# Side-chain swaps in a minibinder against a Bacillota cupin domain-containing protein

Target sequence: MPGESILTPIQRSVGVSAIKDSIYKEIEFRKETIMNEVIKAGEVFKLAELLPYQEGKIVNMDLAHNDKMKFVVMSFDAGTGLSEHAAPGEALVMALDGEAVIGYEGQEQVIHAGETFKFDKFGKHSVSATKQFKMALLLVLE

Starting minibinder, 63 residues: SEEEEIKLKFEVIMDYFMNYLNQNGLKVKDGYGYLYELLYLVFGDDYEDYFYKFKSYYPEYFQ

In silico complex, binder last:
Amino acid sequence: MPGESILTPIQRSVGVSAIKDSIYKEIEFRKETIMNEVIKAGEVFKLAELLPYQEGKIVNMDLAHNDKMKFVVMSFDAGTGLSEHAAPGEALVMALDGEAVIGYEGQEQVIHAGETFKFDKFGKHSVSATKQFKMALLLVLE
Amino acid sequence: SEEEEIKLKFEVIMDYFMNYLNQNGLKVKDGYGYLYELLYLVFGDDYEDYFYKFKSYYPEYFQ
């Protein structure tokens, strides 16, 4: 049930200000940096080059998004990952750089650059990047 | 445009949210309180409306 948790004034007054400053700095940095990174029609490019690794972080970028699909590029620095979750659509995970462990419905497999893994609708999955890893995700929405 | 501004804010919020979940070994539902906090910091009192919009932007994580 979304929206049932309401922040208290105490929670808002402590620690939250430092996070706010950090978020605003990142927003401003991306405005100045990302606004010039436009994928031009009619030019060849490499997906793996769109989103550099950032130390200790996972970063994502939506390349296309409408009511029927979402296409995302993600970079995972070494030691990062996404805990088990599911999505309301089928998805293809396409490894672009490095390698990671994909968890899917109770089993684990290593995925390497150039390889693809399919998730069924509502299939439970996770990603663990013991080494640096980049992927593209195609999510098909119905 | 306003839509491009909102999308940029959502991408930053999503990165902070994902990194919070990763750092604490949490599933998405366990992080909703933090996500509300992030949305409030960026969108103010309208944060609940933006929570629904945020979820629709990230169907890969929200059911």

The site on this cupin domain-containing protein combined a helical surface, including Ile23, Ile27 and Arg30, with strands carrying Ile58, Asn60, His65 and Lys70, plus nearby loops. The binder's first helix touched both surfaces, its second met the helical side, and its third helix and tail lay near target His65. Nothing here was measured: every structure and every effect on binding is a prediction.

## Trial 1: E37L

Binder Glu37, in the second helix, only grazed target Gln11 and Val16. Predicted binding under E37L was improved, and this became the running best. Leu37 rested against target Val16, and binder Val42 gained contact with target Ile23. A nonpolar side chain probably suited the valine better than a charged one.

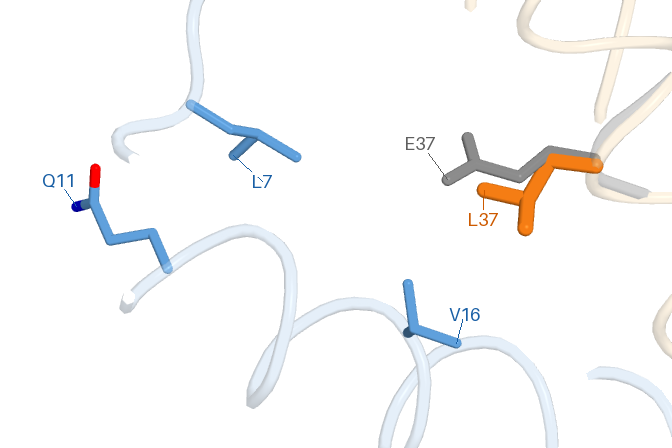
E37L near target Leu7, Gln11 and Val16, with the old side chain gray, the new one orange and target residues blue. Throughout, dashed lines are the polar contacts of just the one model drawn; only those that persist from model to model count as bonds in the text.

## Trial 2: E11S

Binder Glu11, in the first helix, sat near the like charge of target Asp62. The E11S variant's predicted affinity was about the same as the running best's, so it was not kept. Ser11 hydrogen-bonded to target Arg30, but binder Leu26 and Leu37 lost their contacts with target Ser83 and Val16, perhaps offsetting any relief from repulsion.

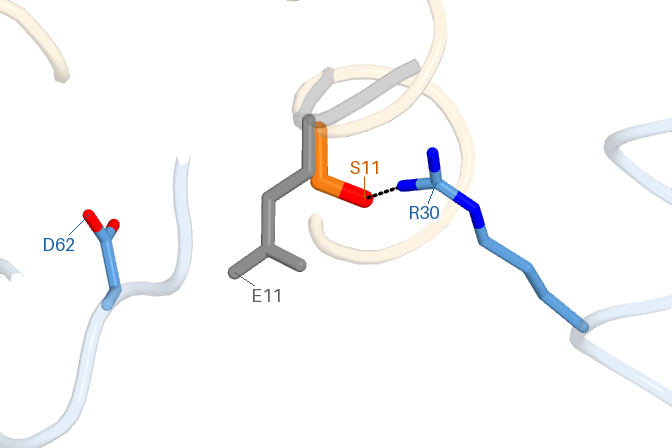
E11S with target Arg30 and Asp62.

## Trial 3: M14Q

Binder Met14, in the first helix, brushed target Asn60. When M14Q was introduced, modelled binding held roughly steady, and the running best stood. Gln14 hydrogen-bonded to target Lys70. Elsewhere the binder gained contact with target His65 and loosened around Val59 and Asn60, apparently an even trade.

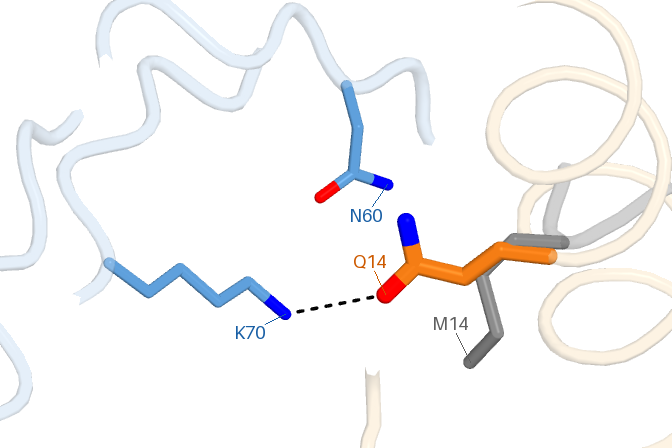
M14Q with target Asn60 and Lys70.

## Trial 4: L8M, L37V, P59E and E60G

Binder Leu8 lay against target Arg30 and Lys31, and Leu37 against Val16. In the binder's tail, Pro59 touched target Pro88 and Leu141, while Glu60 formed a salt bridge with Lys70, close to Asp62.

With all four swaps, the modelled complex seemed far more loosely bound, and they were dropped. The variant could not be placed reliably on the target. Disturbing several contact patches at once may have been too much, but no single swap could be blamed.

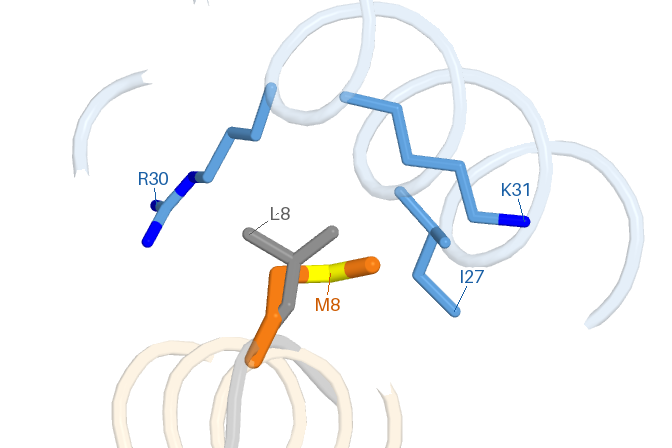
L8M with target Ile27, Arg30 and Lys31, the variant overlaid on the earlier design's pose.

## Trial 5: V42L

Binder Val42, in the second helix, nestled against target Ile23 and Ile27. Compared with the running best, the binder carrying V42L showed a loss of predicted affinity and was set aside. Leu42 touched both isoleucines and also target Glu26, but the binder docked differently. The longer side chain may have fitted poorly among these particular neighbours.

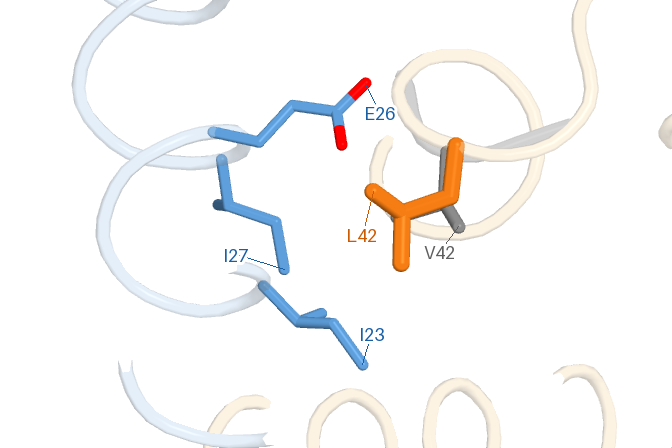
V42L with target Ile23, Glu26 and Ile27, the old binder overlaid on the new pose.

## Trial 6: Y57F

Binder Tyr57, in the third helix, leaned on target His65 and hydrogen-bonded to Asp62 and, through its own backbone, to Lys70. Computed binding under Y57F was essentially preserved, leaving the running best unchanged. Phe57 kept the His65 and Lys70 contacts but lost the Asp62 bond, and binder Leu37 slipped off target Val16. The tyrosine's hydroxyl appeared dispensable.

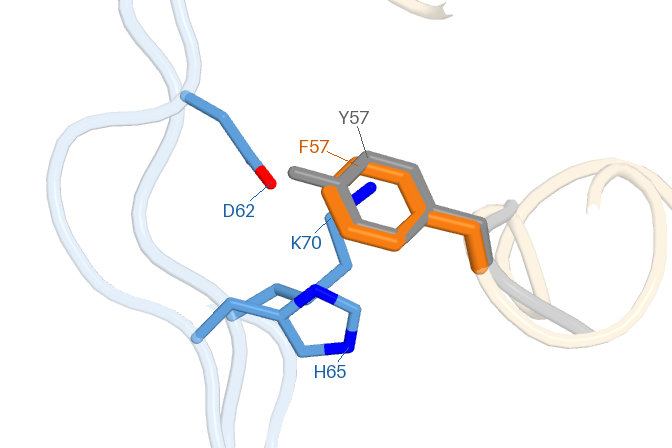
Y57F with target Asp62, His65 and Lys70.

## Trial 7: M18Q

Binder Met18, in the first helix, sat among target Ile58, Asn60, Met74 and Leu82. The M18Q variant's predicted affinity was lower than the running best's, and it was discarded. The binder moved, Gln18 merely skimmed target Phe122, and binder Asp15 and Asn19 lost contacts along target Lys57 to Asn60. This largely hydrophobic patch probably could not compensate a polar amide for leaving water.

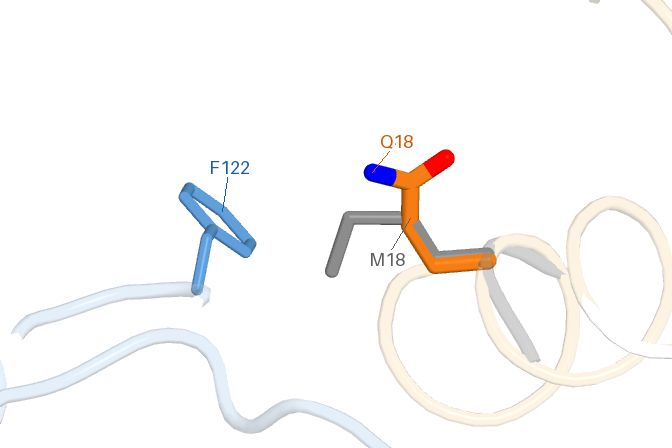
M18Q with target Phe122, the old binder overlaid on the new pose.

## Trial 8: M14F

Binder Met14 still made only glancing contact with target Asn60. When M14F was introduced, predicted binding declined sharply, and the swap was dropped. No dependable docking arrangement emerged. Since flexible methionine and glutamine were both tolerated, a rigid ring may have been too bulky here.

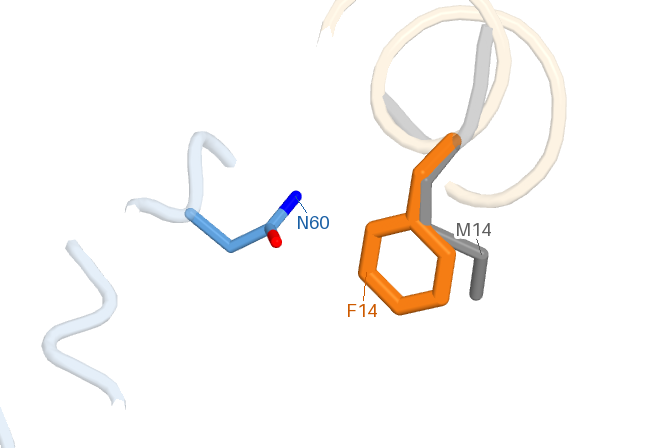
M14F with target Asn60, the variant overlaid on the earlier design's pose.

## Trial 9: D15E

Binder Asp15, in the first helix, formed a salt bridge with target Arg30, touched Val59, and hydrogen-bonded to Asn60's side chain and backbone. With D15E, the modelled complex seemed about as tightly bound, so the running best remained. Glu15 kept only the salt bridge, and binder Tyr57 lost its bond to target Asp62. The negative charge seemed to matter more than side-chain length.

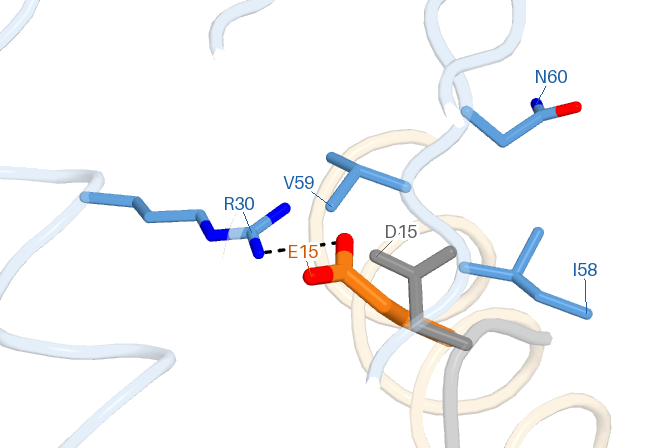
D15E with target Arg30, Ile58, Val59 and Asn60.

## Trial 10: Y57K

Binder Tyr57 contacted target Asp62, His65 and Lys70. Compared with the running best, the binder carrying Y57K showed a loss of computed affinity and was not kept. The new lysine found no lasting partner and the binder repositioned, with Val42 gaining a backbone bond to target Tyr24 and Asp15 leaving target Val59 and Asn60. As phenylalanine had been tolerated, the missing ring was a likely cause, perhaps alongside repulsion from target Lys70.

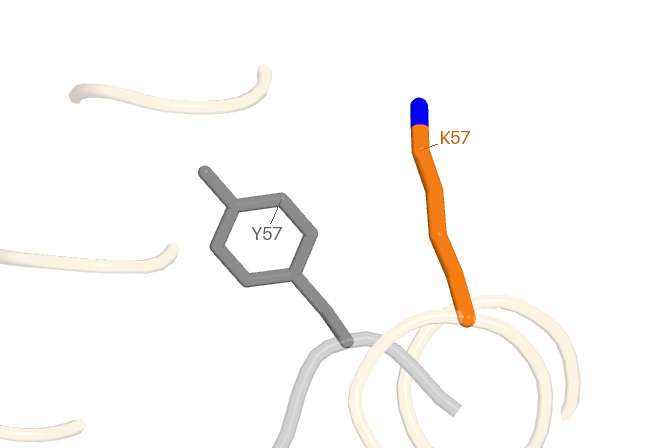
Y57K, the old binder overlaid on the new pose, with no target residue near enough to draw.

## Trial 11: N19I

Binder Asn19, in the first helix, touched target Lys57 and hydrogen-bonded to the backbone of Ile58. Predicted binding under N19I was impaired, and the swap was rejected. The binder's isoleucine made no persistent contact, the docking changed, and binder Asp15 let go of target Val59 and Asn60. Isoleucine's side chain cannot hydrogen-bond, which probably cost the helix a tether to the strand.

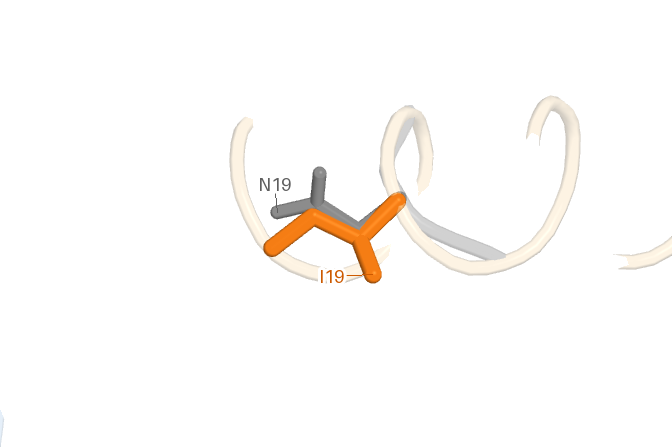
N19I, the old binder overlaid on the new pose, with no target residue in range.

## Trial 12: N19W

This swap also replaced binder Asn19, the partner of target Lys57 and Ile58. The N19W variant's predicted affinity was far lower than the running best's, and it was discarded. Its position on the target was uncertain. Both replacements removed a small amide suited to bonding with backbone, and tryptophan probably added crowding.

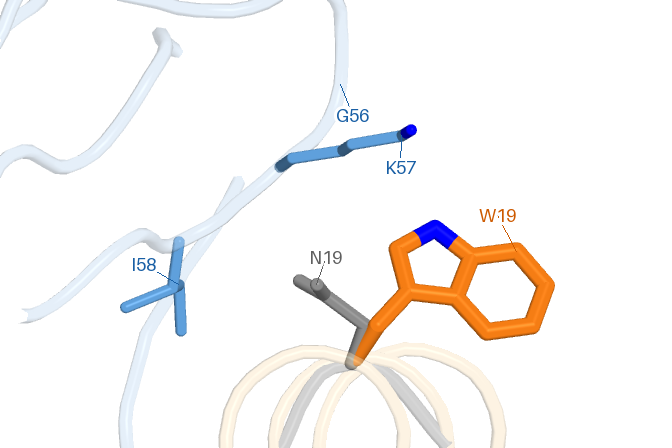
N19W with target Gly56, Lys57 and Ile58, the variant overlaid on the earlier design's pose.

## Trial 13: E60R

Binder Glu60 paired with target Lys70 while sitting near Asp62. When E60R was introduced, modelled binding declined, so glutamate stayed. Arg60 engaged nothing consistently, the binder shifted, and its Asp15 lost target Val59 and Asn60. Reversing the charge probably sacrificed the Lys70 attraction without winning one to Asp62.

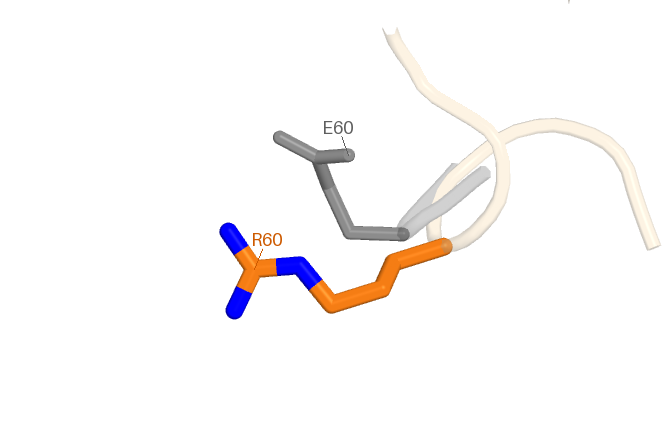
E60R, the old binder overlaid on the new pose, with no target residue close enough to show.

## Trial 14: E11S, M14Q, Y16F and V42L

Binder Glu11 lay near target Asp62, Met14 brushed Asn60, and Val42 touched Ile23 and Ile27. Binder Tyr16, in the first helix, lay against target Ser22, Ile23 and Glu26 and hydrogen-bonded to Ser22.

With these swaps together, the modelled complex seemed more tightly bound, and it became the running best. Ser11 bonded to target Arg30, while Gln14 lightly touched Asn60 and Lys70. Phe16 kept the ring's contacts without the hydrogen bonds, Leu42 added target Tyr24, and binder Leu38 reached target Ile23. Binder Tyr57 traded its bonds to target Asp62 and Lys70 for one to His65.

A better hydrophobic fit around target Ile23 was one plausible explanation. However, Y16F was never tried alone, E11S and M14Q had each been neutral, and V42L had been unfavorable, so credit belonged to the combination.

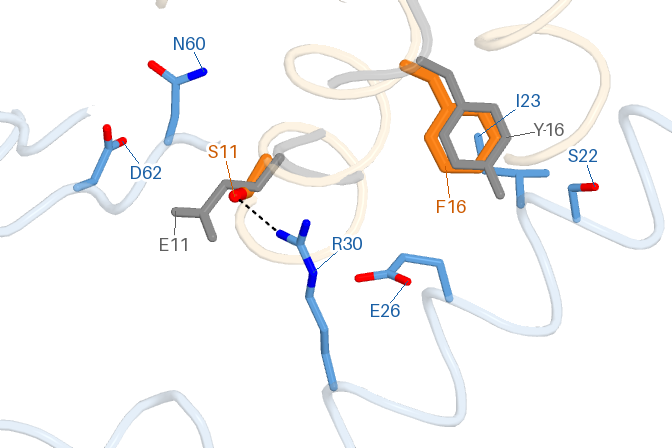
Y16F and E11S with target Ser22, Ile23, Glu26, Arg30, Asn60 and Asp62.

## Trial 15: E48K

Binder Glu48, in the third helix, scarcely reached target Gly3. Compared with the running best, the binder carrying E48K showed little change in predicted affinity and was not adopted. Lys48 had no regular partner, suggesting that charge mattered little at this peripheral position.

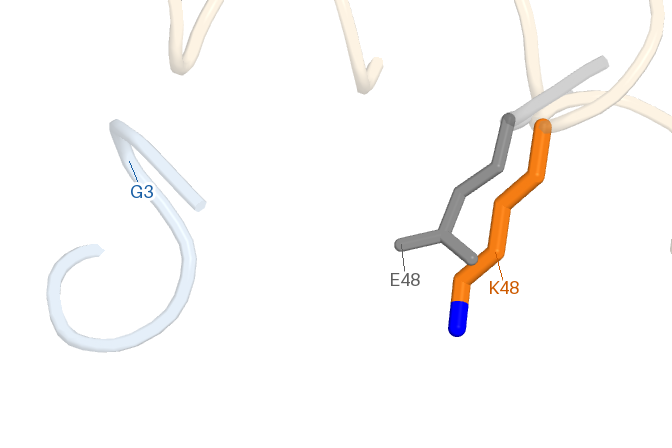
E48K with target Gly3.

## Trial 16: S56K

Binder Ser56, in the third helix, had no persistent contact with the target. Predicted binding under S56K was improved, making this the running best. Lys56 had no stable partner either, so the contacts did not explain the gain.

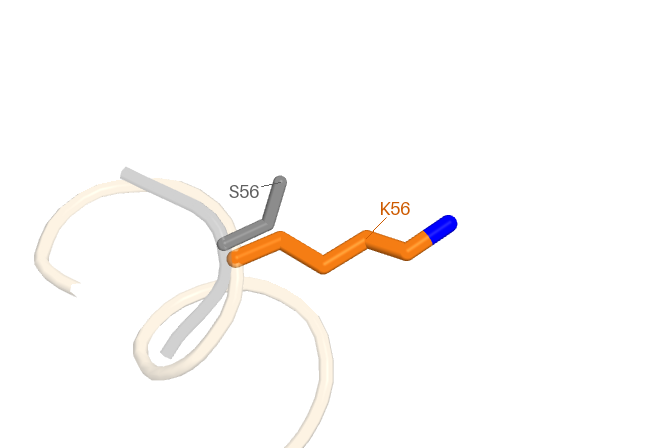
S56K, with no target residue near enough to draw.

## Trial 17: D15M

Binder Asp15 still linked target Arg30 and Asn60. The D15M variant's predicted affinity was far lower than the running best's, and it was dropped. Met15 lay against target Glu26 in a displaced binder, whose Pro59 and Gln63 lost target Leu141 and Ala87. Glutamate had been tolerated without the Asn60 bonds, so losing the Arg30 salt bridge was the likelier cause.

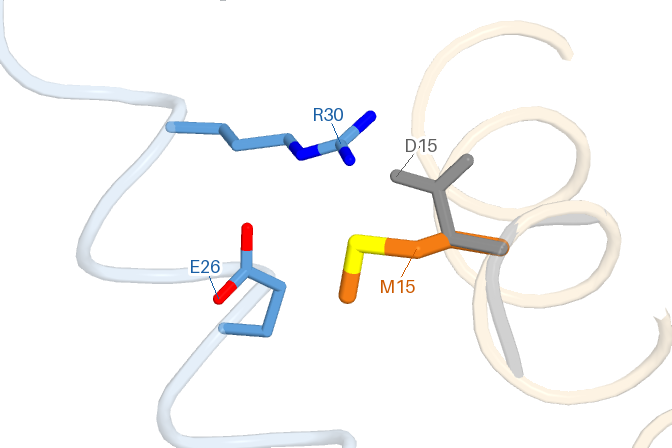
D15M with target Glu26 and Arg30, the old binder overlaid on the new pose.

## The resulting design

The best design overall came from trial 16 and carried E11S, M14Q, Y16F, E37L, V42L and S56K. It was predicted to bind far better than the starting design, with a confidently modelled interface.

Final sequence: SEEEEIKLKFSVIQDFFMNYLNQNGLKVKDGYGYLYLLLYLLFGDDYEDYFYKFKKYYPEYFQ

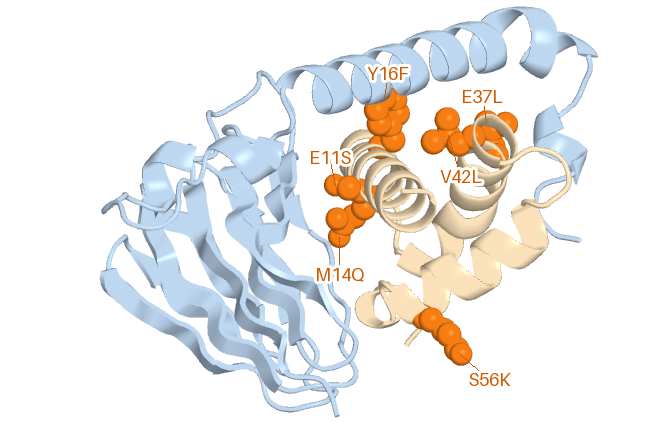
The whole final complex, with the target pale blue, the binder pale orange and side chains that differ from the start as orange spheres.

## What this target wants from a binder

The predictions favor a first helix anchored by an acid at binder position 15 for target Arg30, a hydrophobic side chain at 18 for Ile58, Met74 and Leu82, and a small amide at 19 for the Ile58 backbone. Further along the binder, they favor an aromatic ring at 57 against target His65 and an acid at 60 beside Lys70.

Against the target's helical surface, they favor nonpolar side chains: leucine at binder position 37 near target Val16, and Phe16 and Leu42 around target Ile23. The latter two were favored only together with Ser11 and Gln14. Lysine at binder position 56 was also preferred, for no evident reason.

The binder swaps that the predictions argue against are a rigid ring at 14, loss of the charge at 15, a polar amide at 18, hydrophobic bulk at 19, positive charge at 57 or 60, and leucine at 42 on its own.